# Designing a minibinder against a Streptomyces polyketide cyclase/dehydrase

The target is a polyketide cyclase/dehydrase from Streptomyces.

Target sequence: MTSRSVVVERRIAVGQGPAWEALTDLAGMERVLSGVSKVEIITEGAFGVGTRWRETRRMFGKEATEEMWVTACEPPERYVVEAGSHGTRYVSEWLLRADGPSATTVRMTFTAVPPGGVRGLLARILGGVGARAVGQAVVRDLDDIAAAVEGRRG

Starting binder sequence: DTKIYLDGKEYTKAEFHNDKEMFKEFIKSLEKAIKVLEKRGPKSKEAKKNLKLAKKALKKAKKLYKSGDGDIDDIKFYLNKALNALINVIENL

The predicted pose of the binder on its target:
């Protein structure tokens, strides 16, 4: 296996439009996502291809900052976020499928593509720890988003 | 409500957050990475120092894990410390 991946899928009891708005609201991210301590939006304008931000999270008692950017955006159903670190390319695909007017299934697929050589071998050995951490963070994020949007409906 | 797949294997939410299995796999990954780095034989003073730190931290994490009574937060701390030290070795190859 040359890359590591995690898929998280969660049903949220709001329509696709509200779900899309909640997932793509970078300005609200610090407030809504309990795992995020800081968001620095780099680009101006509406969420779309080329949108770029820095996101700081607490992981294992340490803050880590990653720069992220959007490479695909098909509102209200799909967007792709990329990041890169030390030669590894990270790709997160977000899919939103309406389950009628009052529910949406959100599916995030995360893939890490490591570099070649010795650095790549070590990244592959350690990458499962990273992929699991990303999956745990996304499970929490989707729970936080669900709580925020489902509570707002009530 | 939540479905989770890690490298194609399906997990329940409870399974995915099972600390004991996570620590076991984390320890195995760190041991394997240390073996690879030792075989390469890092040359710089900084790389040698961090490899030693990683081994020491991993030893502490393993002791806590095997005791069965180790604080989960302490185990996480030492595993993370070992990982960060190995990242520093890799950056100074």
């Amino acid at each position: 296996m040359t890359s590591r991946s995690v898929v998280v899928e969660r049903r949220i009891a709001v329509g696709q439009g509200p779900a899309w708005e909640a997932l793509t609201d970078l300005a609200g991210m610090e407030r809504v996502l309990s795992g995020v301590s800081k968001v620095e939006i780099i680009t101006e304008g509406a969420f779309g291809v080329g949108t770029r931000w820095r996101e700081t999270r607490r992981m294992f008692g340490k803050e880590a900052t990653e720069e992220m950017w959007v490479t695909a955006c098909e509102p209200p159903e799909r967007y792709v976020v990329e990041a890169g670190s030390h030669g590894t390319r990270y790709v997160s695909e977000w899919l939103l499928r309406a389950d009628g007017p009052s529910a949406t299934t959100v599916r995030m697929t995360f893939t890490a593509v490591p570099p070649g050589g010795v650095r790549g071998l070590l990244a592959r050995i350690l990458g499962g720890v990273g992929a699991r951490a990303v999956g745990q963070a996304v499970v929490r994020d989707l729970d936080d988003i669900a709580a925020a949007v489902e509570g707002r409906r009530g | 409500d939540t479905k989770i797949y890690l490298d194609g294997k399906e997990y329940t939410k409870a399974e995915f957050h099972n600390d004991k299995e996570m620590f076991k796999e984390f320890i195995k990954s760190l041991e394997k990475a240390i073996k690879v780095l030792e075989k390469r034989g890092p040359k710089s003073k900084e790389a040698k120092k961090n490899l030693k730190l990683a081994k020491k931290a991993l030893k502490k994490a393993k002791k806590l894990y095997k005791s069965g009574d180790g604080d989960i937060d302490d185990i996480k701390f030492y595993l993370n410390k070992a990982l960060n030290a190995l990242i520093n070795v890799i950056e100074n190859l």

All structures and outcomes here are computed predictions, not laboratory measurements.

## Design 1

In the binder's first helix, Phe16 rests against target Arg132, Gly135 and Gln136. What does Phe16Leu do?

Prediction: The design ranks higher than the start and becomes the current lead. Leucine keeps the backbone hydrogen bonds to target Arg132 and Gln136, while its packing shifts from Arg132 to Val139. A smaller hydrophobic side chain may sit more comfortably against this target helix.

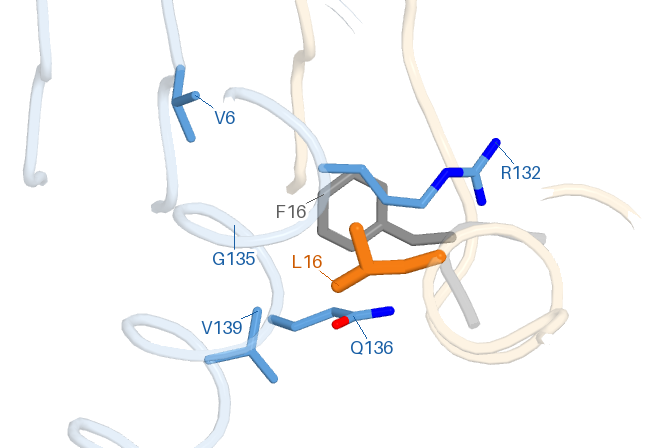
Phe16Leu, with the old side chain in gray, the new one in orange and target residues, including Arg132, Gln136 and Val139, in blue. These views use one predicted model apiece and draw its polar contacts as dashes; some don't hold up in repeat predictions, and the text doesn't count them.

## Design 2

Binder Met22 touches target Phe60 and Arg132, binder Phe26 meets target Phe60, Leu126 and Val129, and binder Glu91 grazes target His86. How does Met22Glu/Phe26Tyr/Glu91Asn fare?

Prediction: By the model, it is more likely to bind, and these mutations join Phe16Leu in the current lead. Glu22 lies against target Arg132 and hydrogen-bonds to Gln136, while Tyr26 retains target Val129. Asn91 contacts target His86 and makes a backbone hydrogen bond to Arg119. The new polar contacts may help, though no mutation can be credited alone.

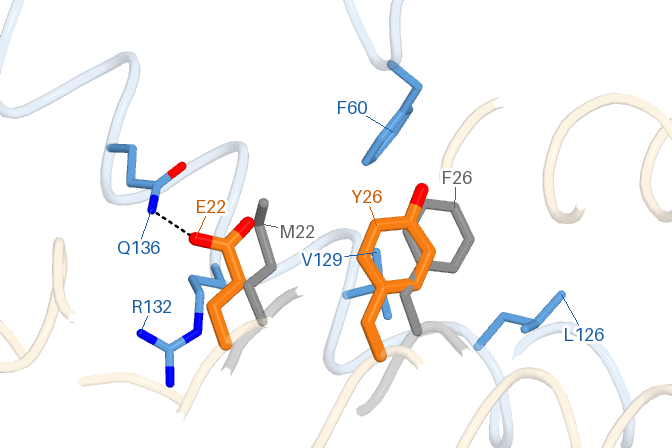
Met22Glu/Phe26Tyr with target Phe60, Leu126, Val129, Arg132 and Gln136.

## Design 3

Binder Lys3 and Tyr5 pair through their backbones with target strand residues Glu9 and Val7, and binder Ile90 touches target Leu122. What follows from Lys3Ile/Tyr5Val/Ile90Ala?

Prediction: This design ranks far lower than the current lead. The strands stay paired, but Val5 lacks tyrosine's packing against target Val7, and Ala90 hardly reaches target Leu122. Shorter side chains plausibly bury less hydrophobic surface, although Lys3Ile may also contribute.

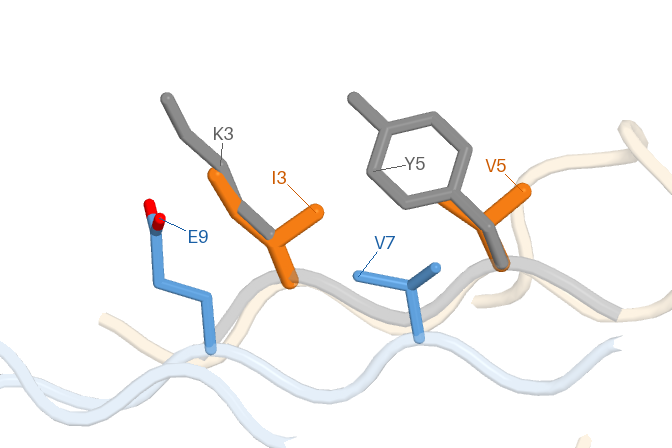
Lys3Ile/Tyr5Val beside target Val7 and Glu9.

## Design 4

Binder Lys3 pairs with target Glu9. In the binder's fourth helix, Lys76 has no lasting target contact, while Leu83 touches target Phe60 and Leu126. What about Lys3Ile/Lys76Phe/Leu83Ile?

Prediction: The combination is computed to be strongly unfavorable. Ile3 keeps the backbone pairing, but neither Phe76 nor Ile83 engages the target, and binder Asn80 and Asn84 lose their hold on target Phe60. Loosening this patch may account for part of the drop.

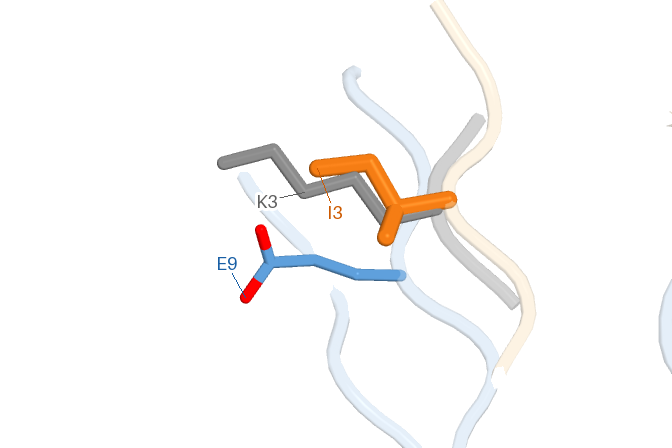
Lys3Ile next to target Glu9.

## Design 5

With binder Lys76 making no persistent contact with the target, what does Lys76Phe do alone?

Prediction: It ranks lower. Phe76 also stays clear of the target, and a backbone hydrogen bond to target Arg119 merely passes from binder Asn91 to Ile90. The contacts do not explain the result.

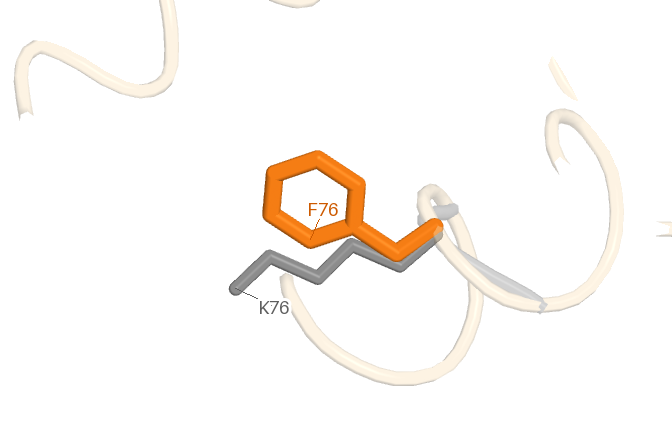
Lys76Phe, with no target residue near enough to show.

## Design 6

Binder Lys3 pairs with target Glu9, binder Asn80 touches target Phe60, and the binder's terminal Leu93 skims target Val118, Arg119 and Leu122. How does Lys3Ile/Asn80Ser/Leu93Trp compare?

Prediction: The model finds it much less likely to bind. Ile3 and Ser80 keep their partners, but Trp93 finds none. Binder Ala33 loses target Leu126, and binder Val36 and Leu37 lose target Leu122, suggesting that the binder's second helix sits less snugly.

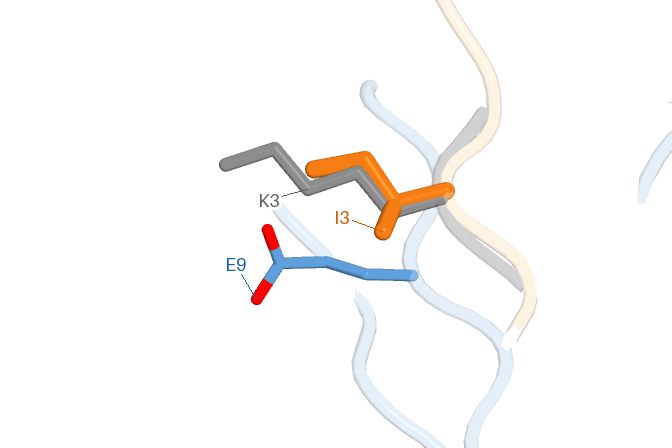
Lys3Ile with target Glu9.

## Design 7

Binder Tyr26 contacts target Val129, binder Leu30 just reaches target Leu126, and binder Leu93 brushes target Val118, Arg119 and Leu122. What is the effect of Tyr26Glu/Leu30Tyr/Leu93Lys?

Prediction: The set is computed to be unfavorable. Tyr30 now leans on target Leu126, Glu26 stays against target Val129, and Lys93 has no stable partner. Placing a charge beside a hydrophobic valine may cost more than the added packing returns.

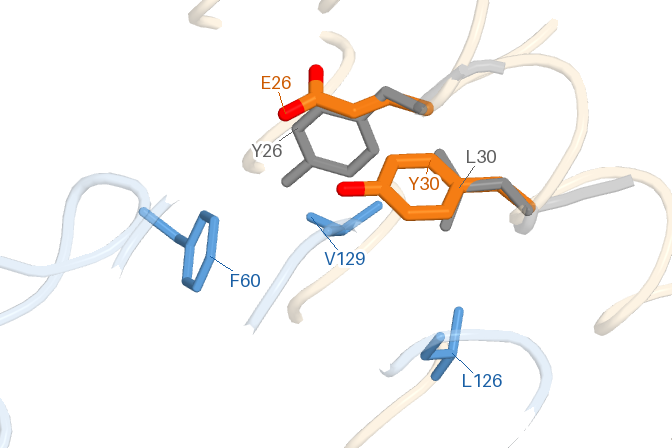
Tyr26Glu/Leu30Tyr near target Phe60, Leu126 and Val129.

## Design 8

Binder Asn80 lies against Phe60 in a target loop. What happens with Asn80Ser by itself?

Prediction: Binding is less likely, by the model. Serine still touches target Phe60 and the other contacts are unchanged, so they offer no clear explanation. The shorter side chain may cover less of the ring.

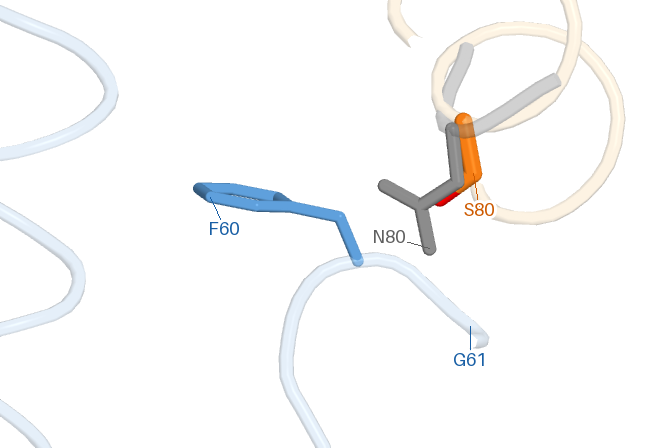
Asn80Ser beside target Phe60 and Gly61.

## Design 9

Binder Leu6 sits against target Val6 and Arg132, binder Lys32 meets target Ile125, and binder Leu93 grazes target Val118, Arg119 and Leu122. Where does Leu6Met/Lys32Gln/Leu93Met rank?

Prediction: It ranks far lower. Met6 adds contact with target Ala131, but Gln32 scarcely reaches target Ile125, and Met93 only brushes target Val118. Lysine's long hydrocarbon stem may be useful packing, and flexible methionine may fit less well than leucine.

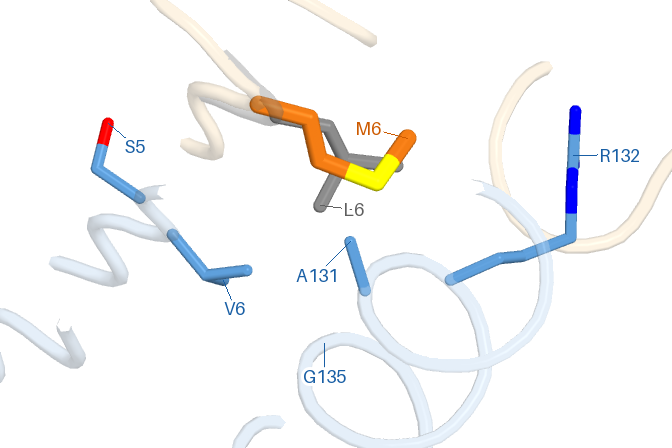
Leu6Met among target residues including Val6, Ala131 and Arg132.

## Design 10

Ala33, in the binder's second helix, touches target Leu126. What does Ala33Phe bring?

Prediction: The mutation is computed to be highly unfavorable. The ring contacts target Leu121, Leu122 and Ile125 instead of Leu126, while binder Val36 and Leu37 lose target Leu122. It probably acts as a wedge between closely fitted helices, gaining contacts at its neighbors' expense.

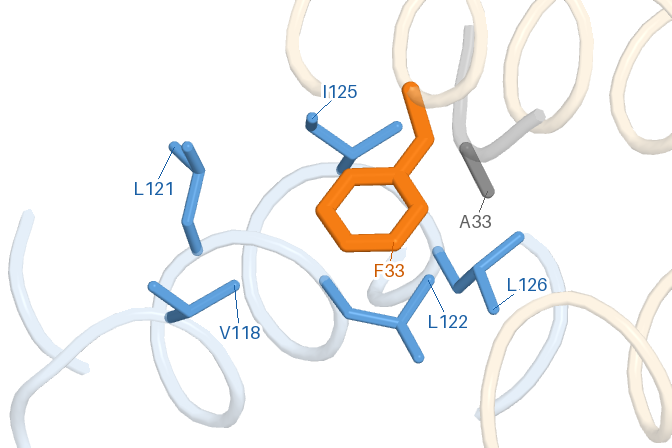
Ala33Phe with target Val118, Leu121, Leu122, Ile125 and Leu126.

## Design 11

One helical turn along, binder Leu37 rests on target Leu122. How does Leu37Asn fare?

Prediction: The design ranks lower than the current lead. Asn37 still reaches target Leu122, but its polar amide is likely a poorer match, since a leucine side chain cannot replace the hydrogen bonds an amide makes with water.

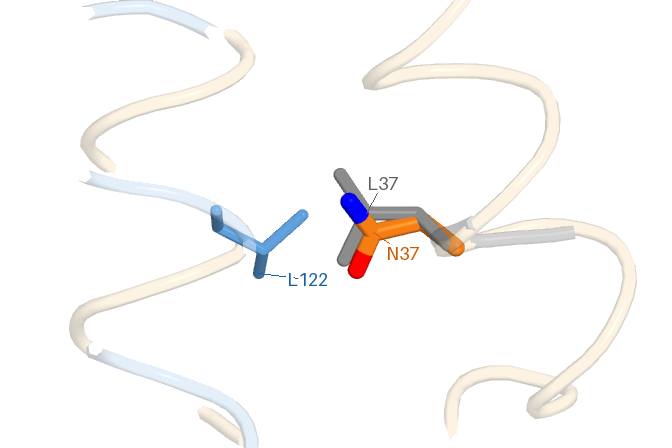
Leu37Asn beside target Leu122.

## Design 12

Binder Ala33 faces target Leu126 in the current lead. What happens with Ala33Trp?

Prediction: By the model, this design is far less likely to bind. Trp33 meets target Leu121, Arg124 and Ile125, while binder Ser29 and Lys32 lose their contacts with target Ile125. The bulky ring appears to push the binder into a different position.

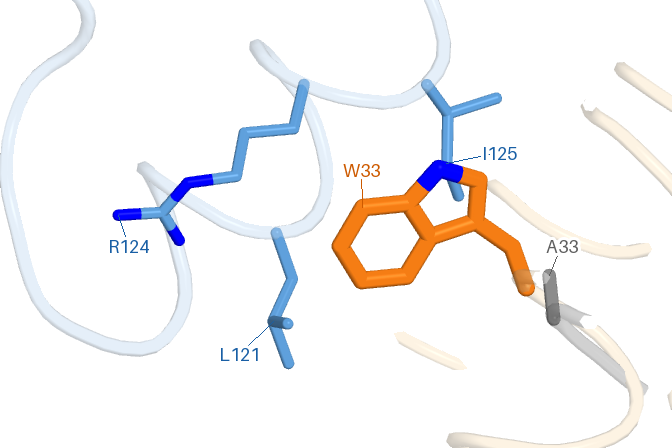
Ala33Trp with target Leu121, Arg124 and Ile125, the old binder superimposed on the new pose.

## Design 13

What if binder Ala33, whose methyl group touches target Leu126, is changed by Ala33Val?

Prediction: The design ranks about the same, and the current lead keeps alanine. Valine holds on to target Leu126 and adds Leu122 and Ile125 without displacing neighboring contacts. There seems to be room for a small branched side chain, though the extra contacts bring no clear gain.

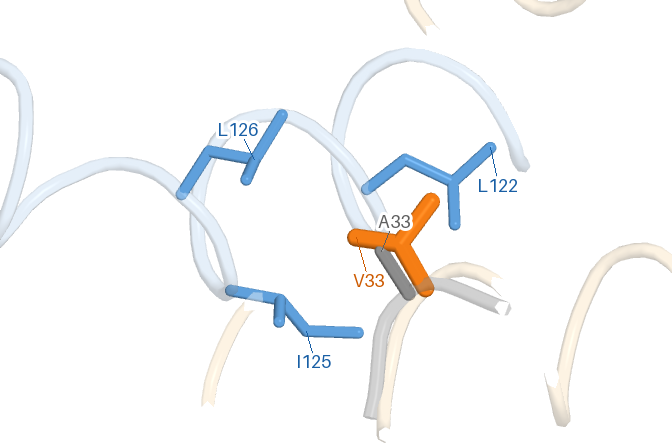
Ala33Val against target Leu122, Ile125 and Leu126.

## Design 14

Binder Leu6 touches target Val6 and Arg132, and binder Leu83 bridges target Phe60 and Leu126. Binder Asn84 hydrogen-bonds to the backbone of target Phe60 and contacts Lys62. What comes of Leu6Met/Leu83Ile/Asn84Ser?

Prediction: Together they are computed to be strongly unfavorable. Met6 adds target Ala131 and Ser84 preserves asparagine's contacts, but Ile83 loses target Leu126. Isoleucine branches nearer the backbone and may lack the reach needed here, though its effect is not isolated.

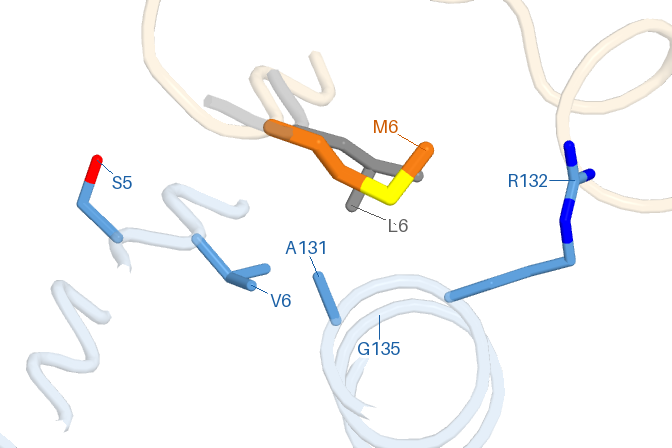
Leu6Met with nearby target residues, including Val6, Ala131 and Arg132.

## Design 15

Binder Tyr26 meets target Val129, binder Leu30 grazes target Leu126, and binder Leu83 contacts target Phe60 and Leu126. How does Tyr26Asp/Leu30Glu/Leu83Pro compare?

Prediction: It ranks far lower. Asp26 forms a salt bridge with target Arg132, but Glu30 and Pro83 only skim target Leu126, and binder Asn80 and Asn84 lose target Phe60. Proline may distort the fourth helix, and the acidic groups probably suit this hydrophobic surface poorly.

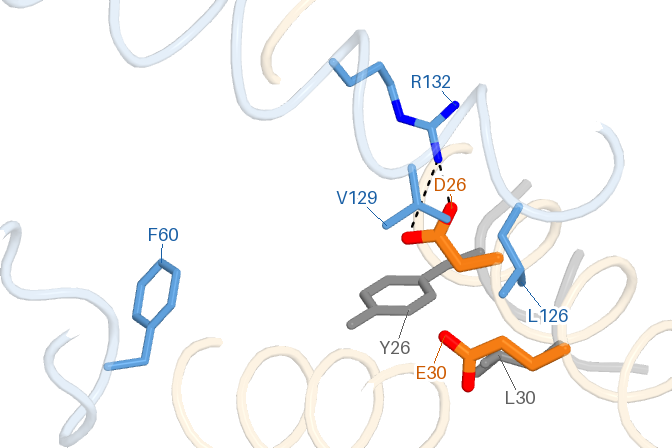
Tyr26Asp/Leu30Glu with target Phe60, Leu126, Val129 and Arg132.

## Design 16

At the end of the binder's fourth helix, Asn92 makes only glancing contact with target Arg119. What does Asn92His do?

Prediction: The mutation is computed to be roughly neutral and is not carried forward. Histidine has the same faint contact with target Arg119, which suggests a position at the margin of the interface.

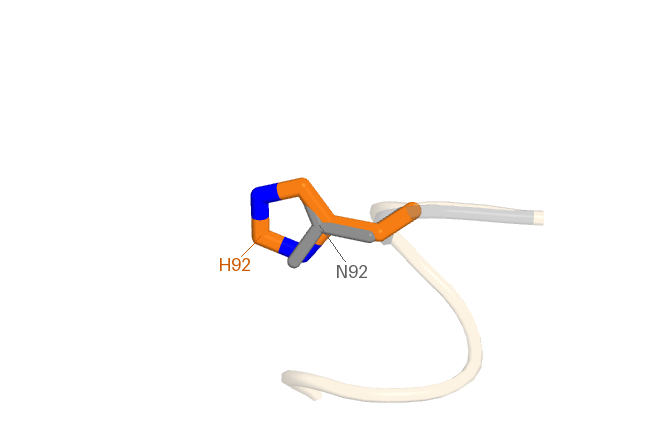
Asn92His, with no target residue close enough to be drawn.

## Design 17

Binder Asn84 hydrogen-bonds to the backbone of target Phe60 and lies against target Lys62. What is the effect of Asn84Glu?

Prediction: The design is less likely to bind, by the model. Glu84 gains a salt bridge with target Lys62 but gives up the hydrogen bond, and binder Asn91 loses target His86 and Arg119. A carboxylate cannot donate a hydrogen bond as an amide can, and the charge pair apparently does not cover the losses.

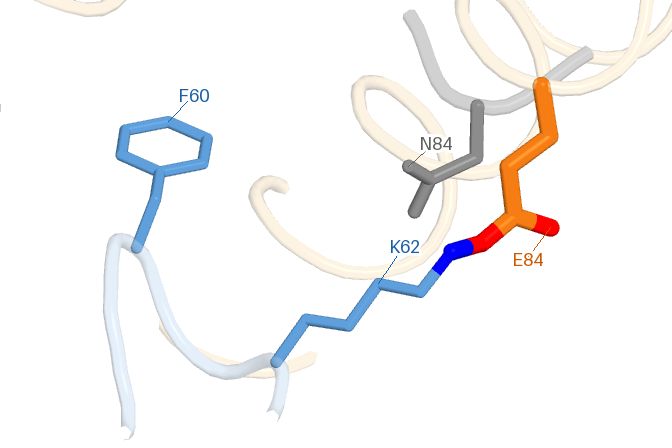
Asn84Glu beside target Phe60 and Lys62.

## Design 18

The side chain of binder Leu16 touches target Gln136 and Val139, binder Glu22 engages target Arg132 and Gln136, and binder Tyr26 meets target Val129. How does Leu16Met/Glu22Pro/Tyr26Phe fare?

Prediction: It ranks much lower than the current lead. Met16 trades target Val139 for Gly135, Pro22 loses the hydrogen bond to target Gln136, and Phe26 keeps target Val129. Binder Lys13 also comes near the like-charged target Arg10. Lost contacts, repulsion and a proline in a helix could all contribute.

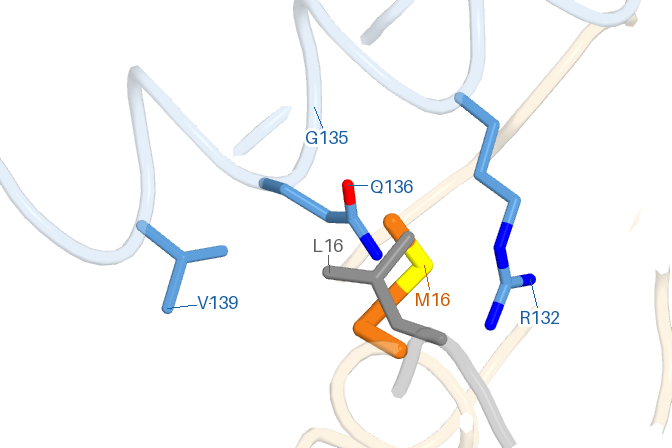
Leu16Met with target Arg132, Gly135, Gln136 and Val139.

## Which design ranks highest overall?

Design 2, carrying Phe16Leu/Met22Glu/Phe26Tyr/Glu91Asn, is the overall best. It ranks far higher than the start, and its interface is predicted with confidence.

Final binder sequence: DTKIYLDGKEYTKAELHNDKEEFKEYIKSLEKAIKVLEKRGPKSKEAKKNLKLAKKALKKAKKLYKSGDGDIDDIKFYLNKALNALINVINNL

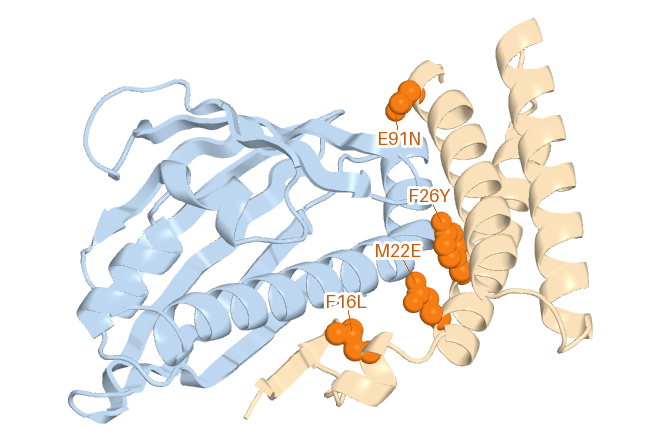
The final complex, with the target in pale blue, the binder in pale orange and the side chains that differ from the start as orange spheres.

## What does this target want from a binder?

The predictions favor a binder strand, residues 3 to 7, paired with target Ser5, Val7 and Glu9, with binder Tyr5 and Leu6 supplying packing. Binder Asp7 and Lys13 add salt bridges to target Arg4 and Asp143, though neither was varied. Along the target helix from Val129 to Val139, the model prefers leucine to phenylalanine at binder position 16. Binder Glu22 and Tyr26 on that helix are favored as a group with the distant Asn91.

The hydrophobic target patch of Leu121, Leu122, Ile125 and Leu126 is predicted to suit a close, nonpolar fit, with alanine or valine at binder position 33 and leucine at 37. Binder Leu83 and Ile90 also appear worth keeping, on the evidence of combined mutations. Beside target Phe60, asparagine is favored over serine at binder position 80 and over glutamate at 84.

The predictions argue against large rings at binder position 33, a polar amide at 37 and phenylalanine at 76, and less certainly against acids at 26 or prolines within the helices. A new contact or salt bridge is not enough to improve a design when it displaces existing packing or hydrogen bonds.